The target was the bacterial RNA-binding protein S4.

Target sequence: MEIIEFELKDEYIELNKLLKFTGVCDTGGDAKMSIDQGLVKYNNQVETQRRKKVRKGDTIQFQQYQIEIR

Starting nanobody, numbered sequentially along the chain: QVQLQESGGGLVQPGGSLRLSCAASGFAFEDHTMSWVRQAPGEGREWVSSINPEDGYDFYAKSVKGRFTIARDNVKNTLYLLMDSLKSDDTAVYYCAKNRGPRLGDYDSWGQGTQVTVSS

Folding the sequences together gives this model.
């Protein structure tokens, strides 16, 4: 499991953008598809909302990556 | 031709600070995600930090959380790594890397590296 510490600048970031900006997906389309298919966990639960608001302290899991929002 | 040249490494005591620089040329620096990657003796390369071009999001490996800051100057085409609270485990050659695309870990160009040595 590779841990990424992501610096959140605003109140939140949308889940699909987070996956795009951290580069854990090949493309923005892959990010959307991965979320739609239930491959992404938000705080240990499967999340299928592409624009789920992710906030400081949240954890995202996808493939070998775990993204910690700070 | 893409050129990346690192500088600013050196010998420092534990708890010390260093600022690394990477002069970039031969590409539209402001349009690319840039990364720092390090390689300790006898180890593979370890991603340290990346910074996106326009939105300026920066993210870090857990091992450097809270101690390192990545920054870029798109006027000078220069990437920086500000390192604080250095530990012996930070001893490595530090490379400036140009990301090929949005995918983390996919680099198409590297600098020669700059040595950082943390020892008492």
């Amino acid at each position: 499991m590779e841990i990424i510490e992501f610096e959140l600048k605003d109140e939140y970031i949308e889940l699909n953008k987070l996956l795009k900006f951290t580069g854990v997906c090949d493309t923005g389309g892959d990010a959307k598809m991965s979320i739609d298919q239930g491959l992404v966990k938000y705080n240990n639960q499967v999340e299928t909302q592409r624009r789920k608001k992710v906030r400081k302290g949240d954890t995202i899991q996808f493939q070998q990556y775990q993204i910690e929002i700070r | 031709q893409v050129q990346l040249q690192e500088s600013g490494g050196g010998l420092v005591q534990p708890g010390g600070s260093l600022r690394l620089s990477c002069a970039a040329s031969g590409f539209a620096f402001e349009d690319h995600t840039m990364s720092w990657v390090r390689q300790a003796p006898g180890e593979g390369r370890e991603w340290v930090s990346s910074i996106n071009p326009e939105d300026g999001y920066d993210f870090y490996a857990k091992s450097v959380k809270g101690r390192f800051t990545i920054a870029r100057d798109n006027v000078k085409n220069t990437l920086y790594l500000l390192m604080d609270s250095l530990k012996s485990d930070d001893t490595a050659v530090y490379y400036c890397a140009k990301n090929r695309g949005p995918r983390l870990g996919d680099y198409d160009s590297w600098g020669q590296g700059t040595q950082v040595t943390v020892s008492s």

All structures and binding effects described here were computed, and none was measured.

## Design 1: L104Y

The predicted effect of L104Y on binding was strongly unfavorable relative to the starting nanobody, which remained the reference (the best design so far). In CDR3, Leu104 had rested against the target's Ile4 and Gly23, with a backbone hydrogen bond to Gly23. Tyrosine, perhaps too bulky here, yielded no reliable model of the complex.

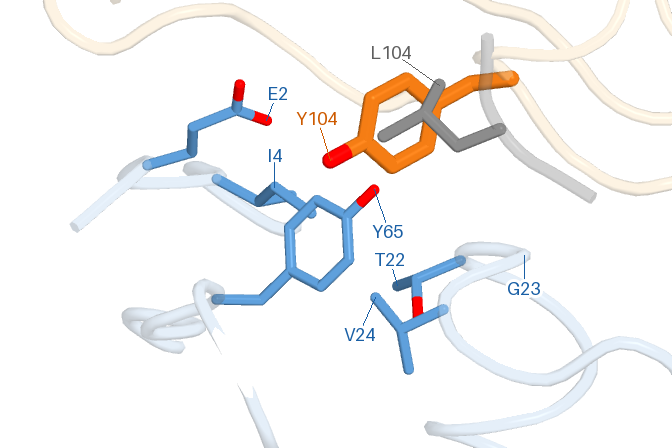
L104Y overlaid on the reference pose, with the old side chain gray, the new one orange and target residues, including Ile4 and Gly23, blue. Throughout, dashed lines are the polar contacts of just the one model drawn; a bond that most other predictions lack is treated as absent in the text.

## Design 2: L104H

Against the target, the L104H form was predicted to perform better than the reference. Histidine kept leucine's contacts, packed against the target's Tyr65 and hydrogen-bonded to its Glu2. A compact ring with polar nitrogens probably suited this greasy patch with an acid beside it. L104H was carried forward.

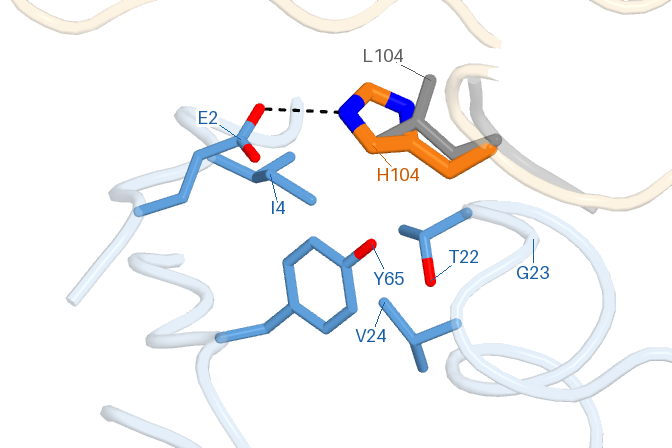
L104H beside target Glu2, Ile4, Gly23 and Tyr65.

## Design 3: N52L

Given N52L, the nanobody was expected to fall far short of the reference in binding. Asn52, in CDR2, had hydrogen-bonded to the backbone of the target's Phe21. Leucine's bulkier, nonpolar side chain offered no such bond, but the complex was too uncertain to show the cause.

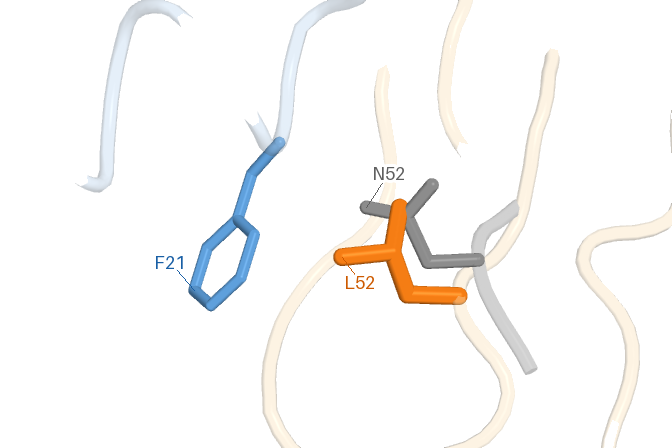
N52L beside target Phe21.

## Design 4: Y57M

Y57M was worth a look, because it severely impaired predicted binding. Tyr57, in CDR2, had lain against the target's Phe6, Ile13 and Phe21 while hydrogen-bonding to Asp10. The methionine variant could not be placed with confidence, plausibly because a flexible thioether replaced neither the broad ring nor its hydroxyl.

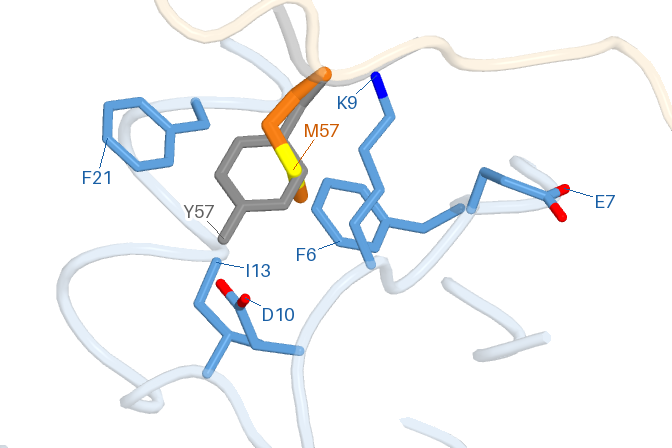
Y57M overlaid on the reference pose, near target Phe6, Asp10, Ile13 and Phe21.

## Design 5: P102N

For P102N, the computed effect on binding was favorable. Pro102, in CDR3, had only grazed the target's Gly23 and Asp26, whereas asparagine hydrogen-bonded to the backbone of target Lys20. Either that bond or release from proline's rigid ring could have helped. This design became the reference.

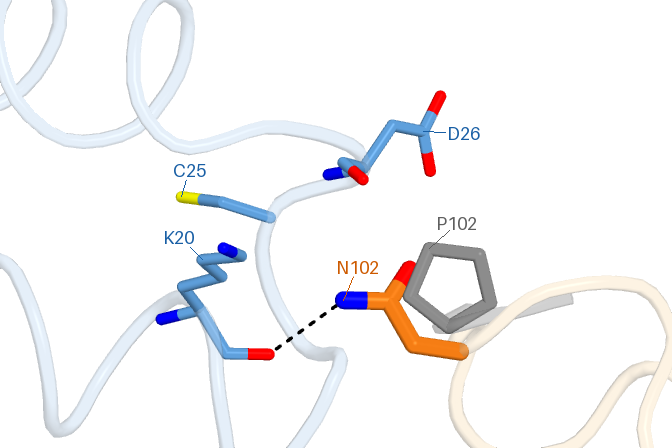
P102N near target Lys20, Cys25 and Asp26.

## Design 6: D58S

The D58S form outperformed the reference in modelled binding. Asp58, in CDR2, had paired its backbone with that of the target's Glu7 and leaned against that residue, bringing two acids together. Serine preserved the pairing, added a hydrogen bond to Glu7 and probably relieved charge repulsion. The mutation was kept.

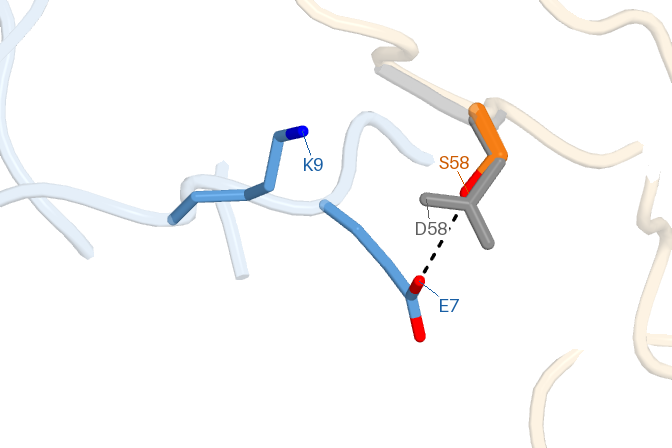
D58S beside target Glu7 and Lys9.

## Design 7: H104S

With H104S, the variant was expected to bind far less well than the reference, and no dependable pose emerged. Serine was presumably too short to cover the target's Ile4 and Tyr65 or reach its Glu2 as histidine had.

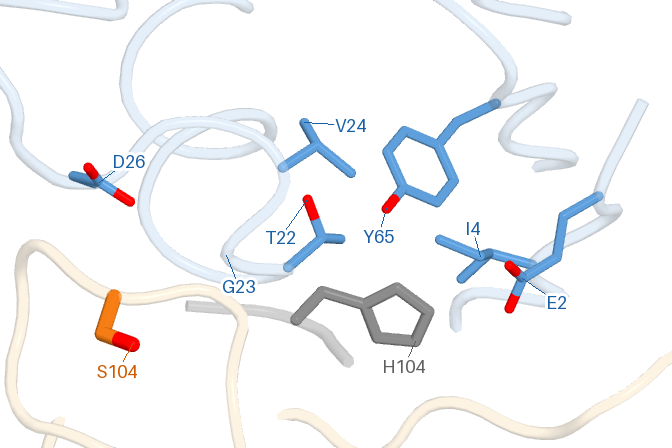
H104S overlaid on the reference pose, near target Glu2, Ile4 and Tyr65.

## Design 8: N102G

N102G deserved attention, because it left predicted binding about the same. Glycine lost the hydrogen bond to the target's Lys20 and merely brushed Gly23. That suggested the earlier gain had owed more to removing proline than to forming the bond. The reference kept Asn102.

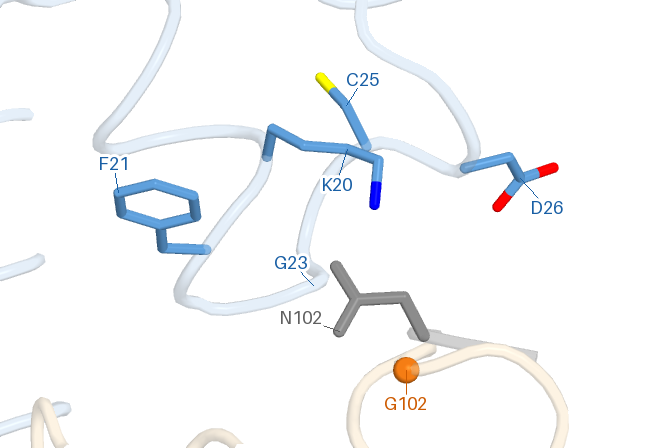
N102G near target Lys20, Gly23 and Asp26.

## Design 9: N102D

The binding prediction for N102D was unfavorable. Like glycine, aspartate gave up the bond to target Lys20 and scarcely reached Gly23, so contacts alone did not explain the decline. Its negative charge may have been unwelcome near the target's Asp26.

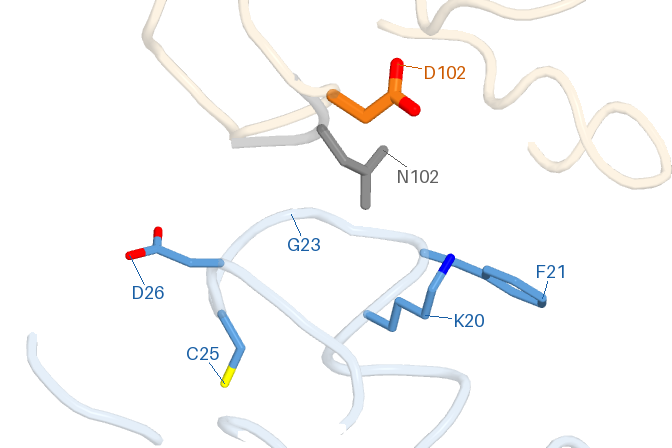
N102D near target Lys20, Gly23 and Asp26.

## Design 10: H104Y

Against the target, the H104Y form was predicted to fare far worse than the reference. Histidine's contacts with target Glu2, Ile4, Gly23 and Tyr65 gave way to an uncertain complex. As with L104Y, the larger ring may not have fitted.

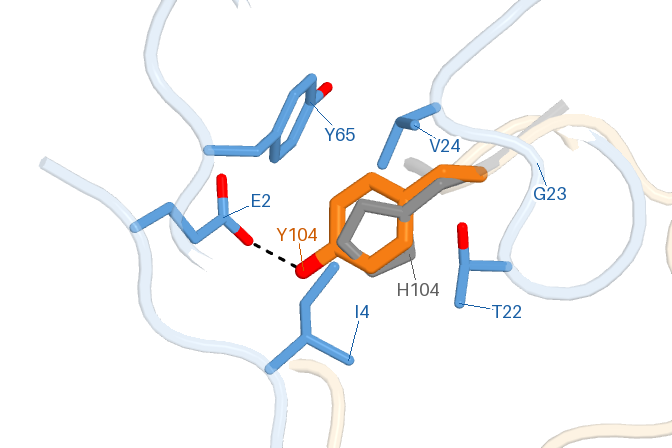
H104Y beside target Glu2, Ile4, Gly23 and Tyr65.

## Design 11: H104N

Given H104N, expected binding fell far below that of the reference, with no trustworthy pose. Asparagine can mimic some of histidine's hydrogen bonding, but it probably offered too little packing surface to the target's Ile4 and Tyr65.

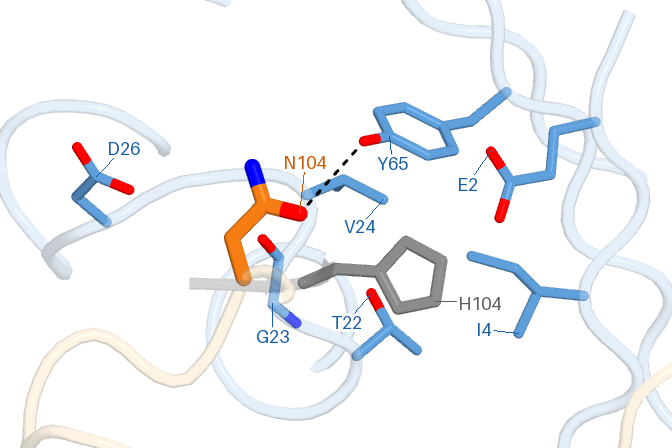
H104N beside target Glu2, Ile4 and Tyr65.

## Design 12: H104L

The reversion H104L merited a look, because it weakened predicted binding, though less than serine, asparagine or tyrosine had. Leucine retained the packing on target Ile4, Gly23 and Tyr65 and the backbone bond, but lost the hydrogen bond to Glu2. Elsewhere, binder Lys65 parted from target Arg70, and binder Asn102 lost its bond to target Lys20. Well-fitted packing seemed the basic need at position 104, with the polar bond a bonus.

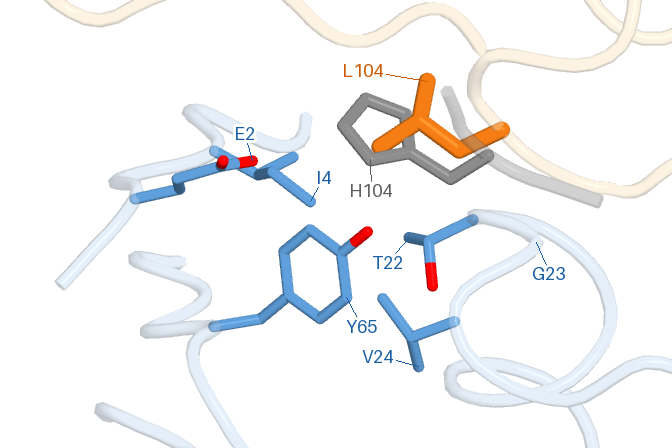
H104L beside target Glu2, Ile4, Gly23 and Tyr65.

## Design 13: S58R

The computed effect of S58R on binding was essentially null. Arginine kept the backbone pairing with target Glu7 and replaced serine's hydrogen bond with a salt bridge. Binder Arg103 gained packing on target Asp26, while binder Asn102 lost its bond to target Lys20. Avoiding an acid at position 58 apparently mattered more than supplying a positive charge. Ser58 stayed.

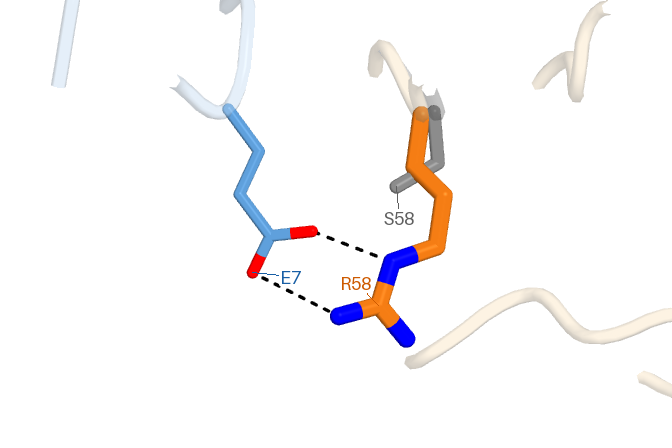
S58R beside target Glu7.

## Design 14: Y57I

The Y57I form performed far worse than the reference in predicted binding. Isoleucine still touched the target's Phe6 and Phe21, but lost tyrosine's packing on Lys9 and Ile13 and its bond to Asp10, probably for lack of reach. A new backbone hydrogen bond from binder Gly56 to target Lys9 did not compensate.

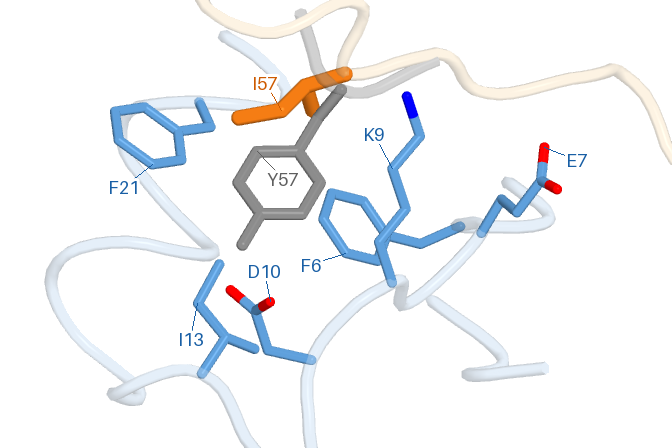
Y57I among target Phe6, Lys9, Asp10, Ile13 and Phe21.

## Design 15: Y57E

With Y57E, the nanobody was expected to trail the reference in binding by a wide margin. Of tyrosine's target partners, glutamate kept only Phe6 and Phe21. Placing a carboxylate against those nonpolar rings, near target Asp10, was probably a further cost.

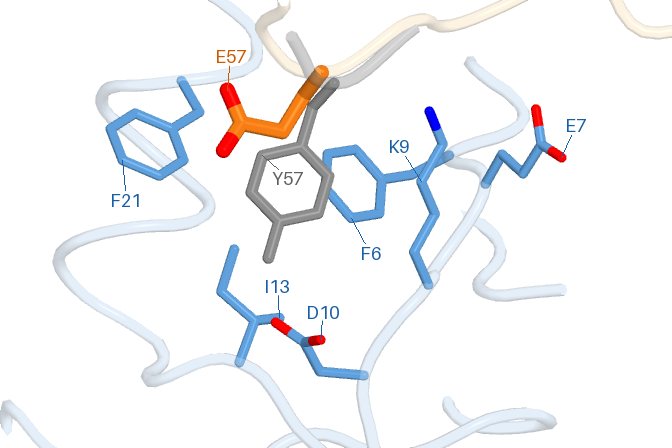
Y57E among target Phe6, Asp10, Ile13 and Phe21.

## Design 16: E54V

E54V was worth examining, because it hardly moved predicted binding. Glu54, in CDR2, had made no consistent contact with the target, while valine packed against the target's Phe21. The added hydrophobic contact brought no evident benefit, and the reference kept Glu54.

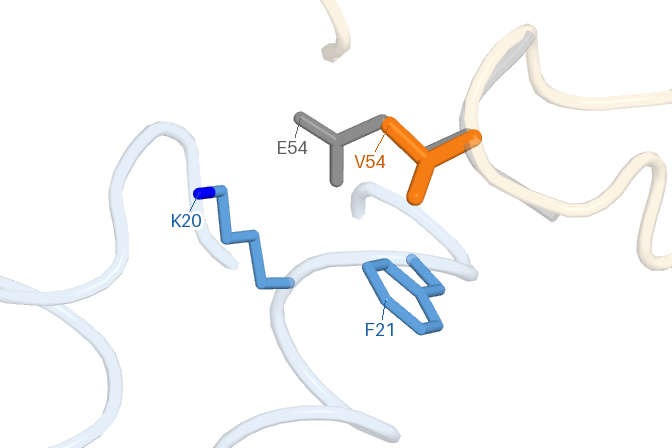
E54V near target Lys20 and Phe21.

## Design 17: Y57R

For Y57R, the predicted effect on binding was strongly unfavorable, and the nanobody's placement was uncertain. Arginine could in principle have paired with the target's Asp10, but its charged, flexible chain was probably a poor substitute for a ring against Phe6, Ile13 and Phe21.

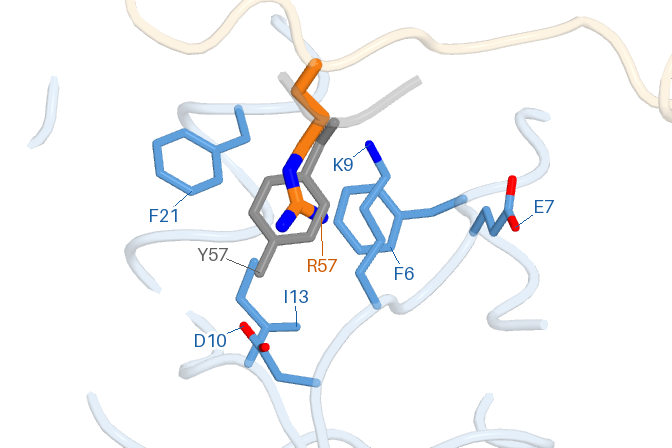
Y57R among target Phe6, Lys9, Asp10, Ile13 and Phe21.

## Design 18: N52T

Against the target, the N52T form was predicted to do better than the reference. Threonine packed on target Phe21 in place of asparagine's bond to its backbone. Binder Ser58 and Asn102 also lost their side-chain hydrogen bonds to target Glu7 and Lys20, respectively, so the contacts did not readily explain the gain. A small branched residue may have fitted where leucine could not. N52T was carried forward.

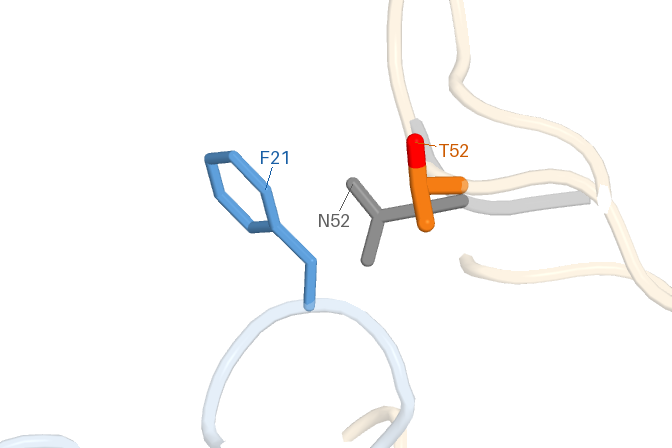
N52T beside target Phe21.

## Design 19: G105K

Given G105K, the variant was expected to roughly equal the reference in binding. Gly105, in CDR3, had had no lasting target contact. Lysine lay against target Glu2 and formed a salt bridge with it, but binder Arg103 lost its bridge to target Asp26. The two changes may have cancelled, and Gly105 stayed.

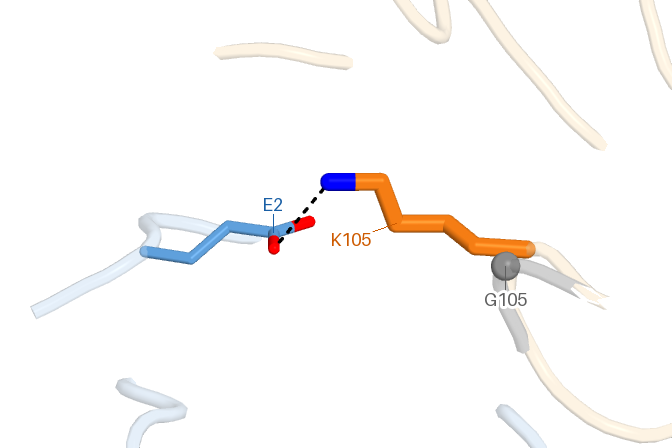
G105K beside target Glu2.

## What the predictions favored

The best design combined N52T, D58S, P102N and L104H. Its interface was modelled with confidence, and its predicted binding was far better than that of the starting nanobody.

Final sequence: QVQLQESGGGLVQPGGSLRLSCAASGFAFEDHTMSWVRQAPGEGREWVSSITPEDGYSFYAKSVKGRFTIARDNVKNTLYLLMDSLKSDDTAVYYCAKNRGNRHGDYDSWGQGTQVTVSS

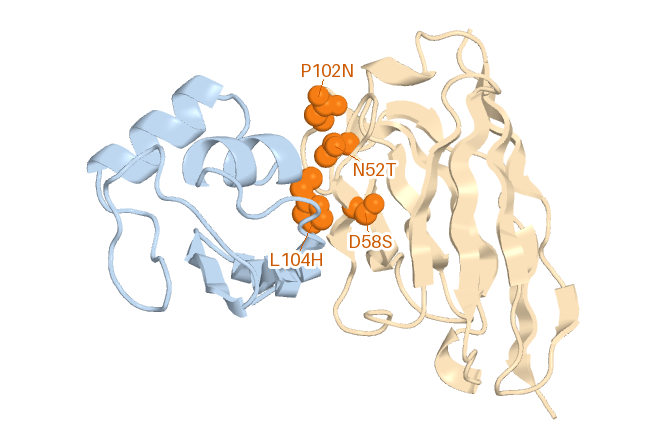
The final complex, with the target pale blue, the binder pale orange and the mutated side chains as orange spheres.

The predictions favored two binder rings above all. Tyr57 covered the target's Phe6, Lys9, Ile13 and Phe21 and hydrogen-bonded to Asp10, while His104 covered target Ile4, Gly23 and Tyr65 and hydrogen-bonded to Glu2. In support, the backbones of binder Ser58 and Tyr60 paired with the target strand at Glu7 and Glu5. Binder Trp47 and Phe59 packed on target Ile4, and binder Arg103 bridged to target Asp26, though these side chains were never varied.

Around those anchors, the predictions favored compact threonine at binder position 52, serine or arginine at 58, and asparagine or glycine rather than proline at 102. Extra contacts from positions 54 and 105 brought no clear gain. The predictions argued against replacing Tyr57, against tyrosine or small polar residues at 104, against leucine at 52, and against aspartate at 58 or 102, near the target's own acids.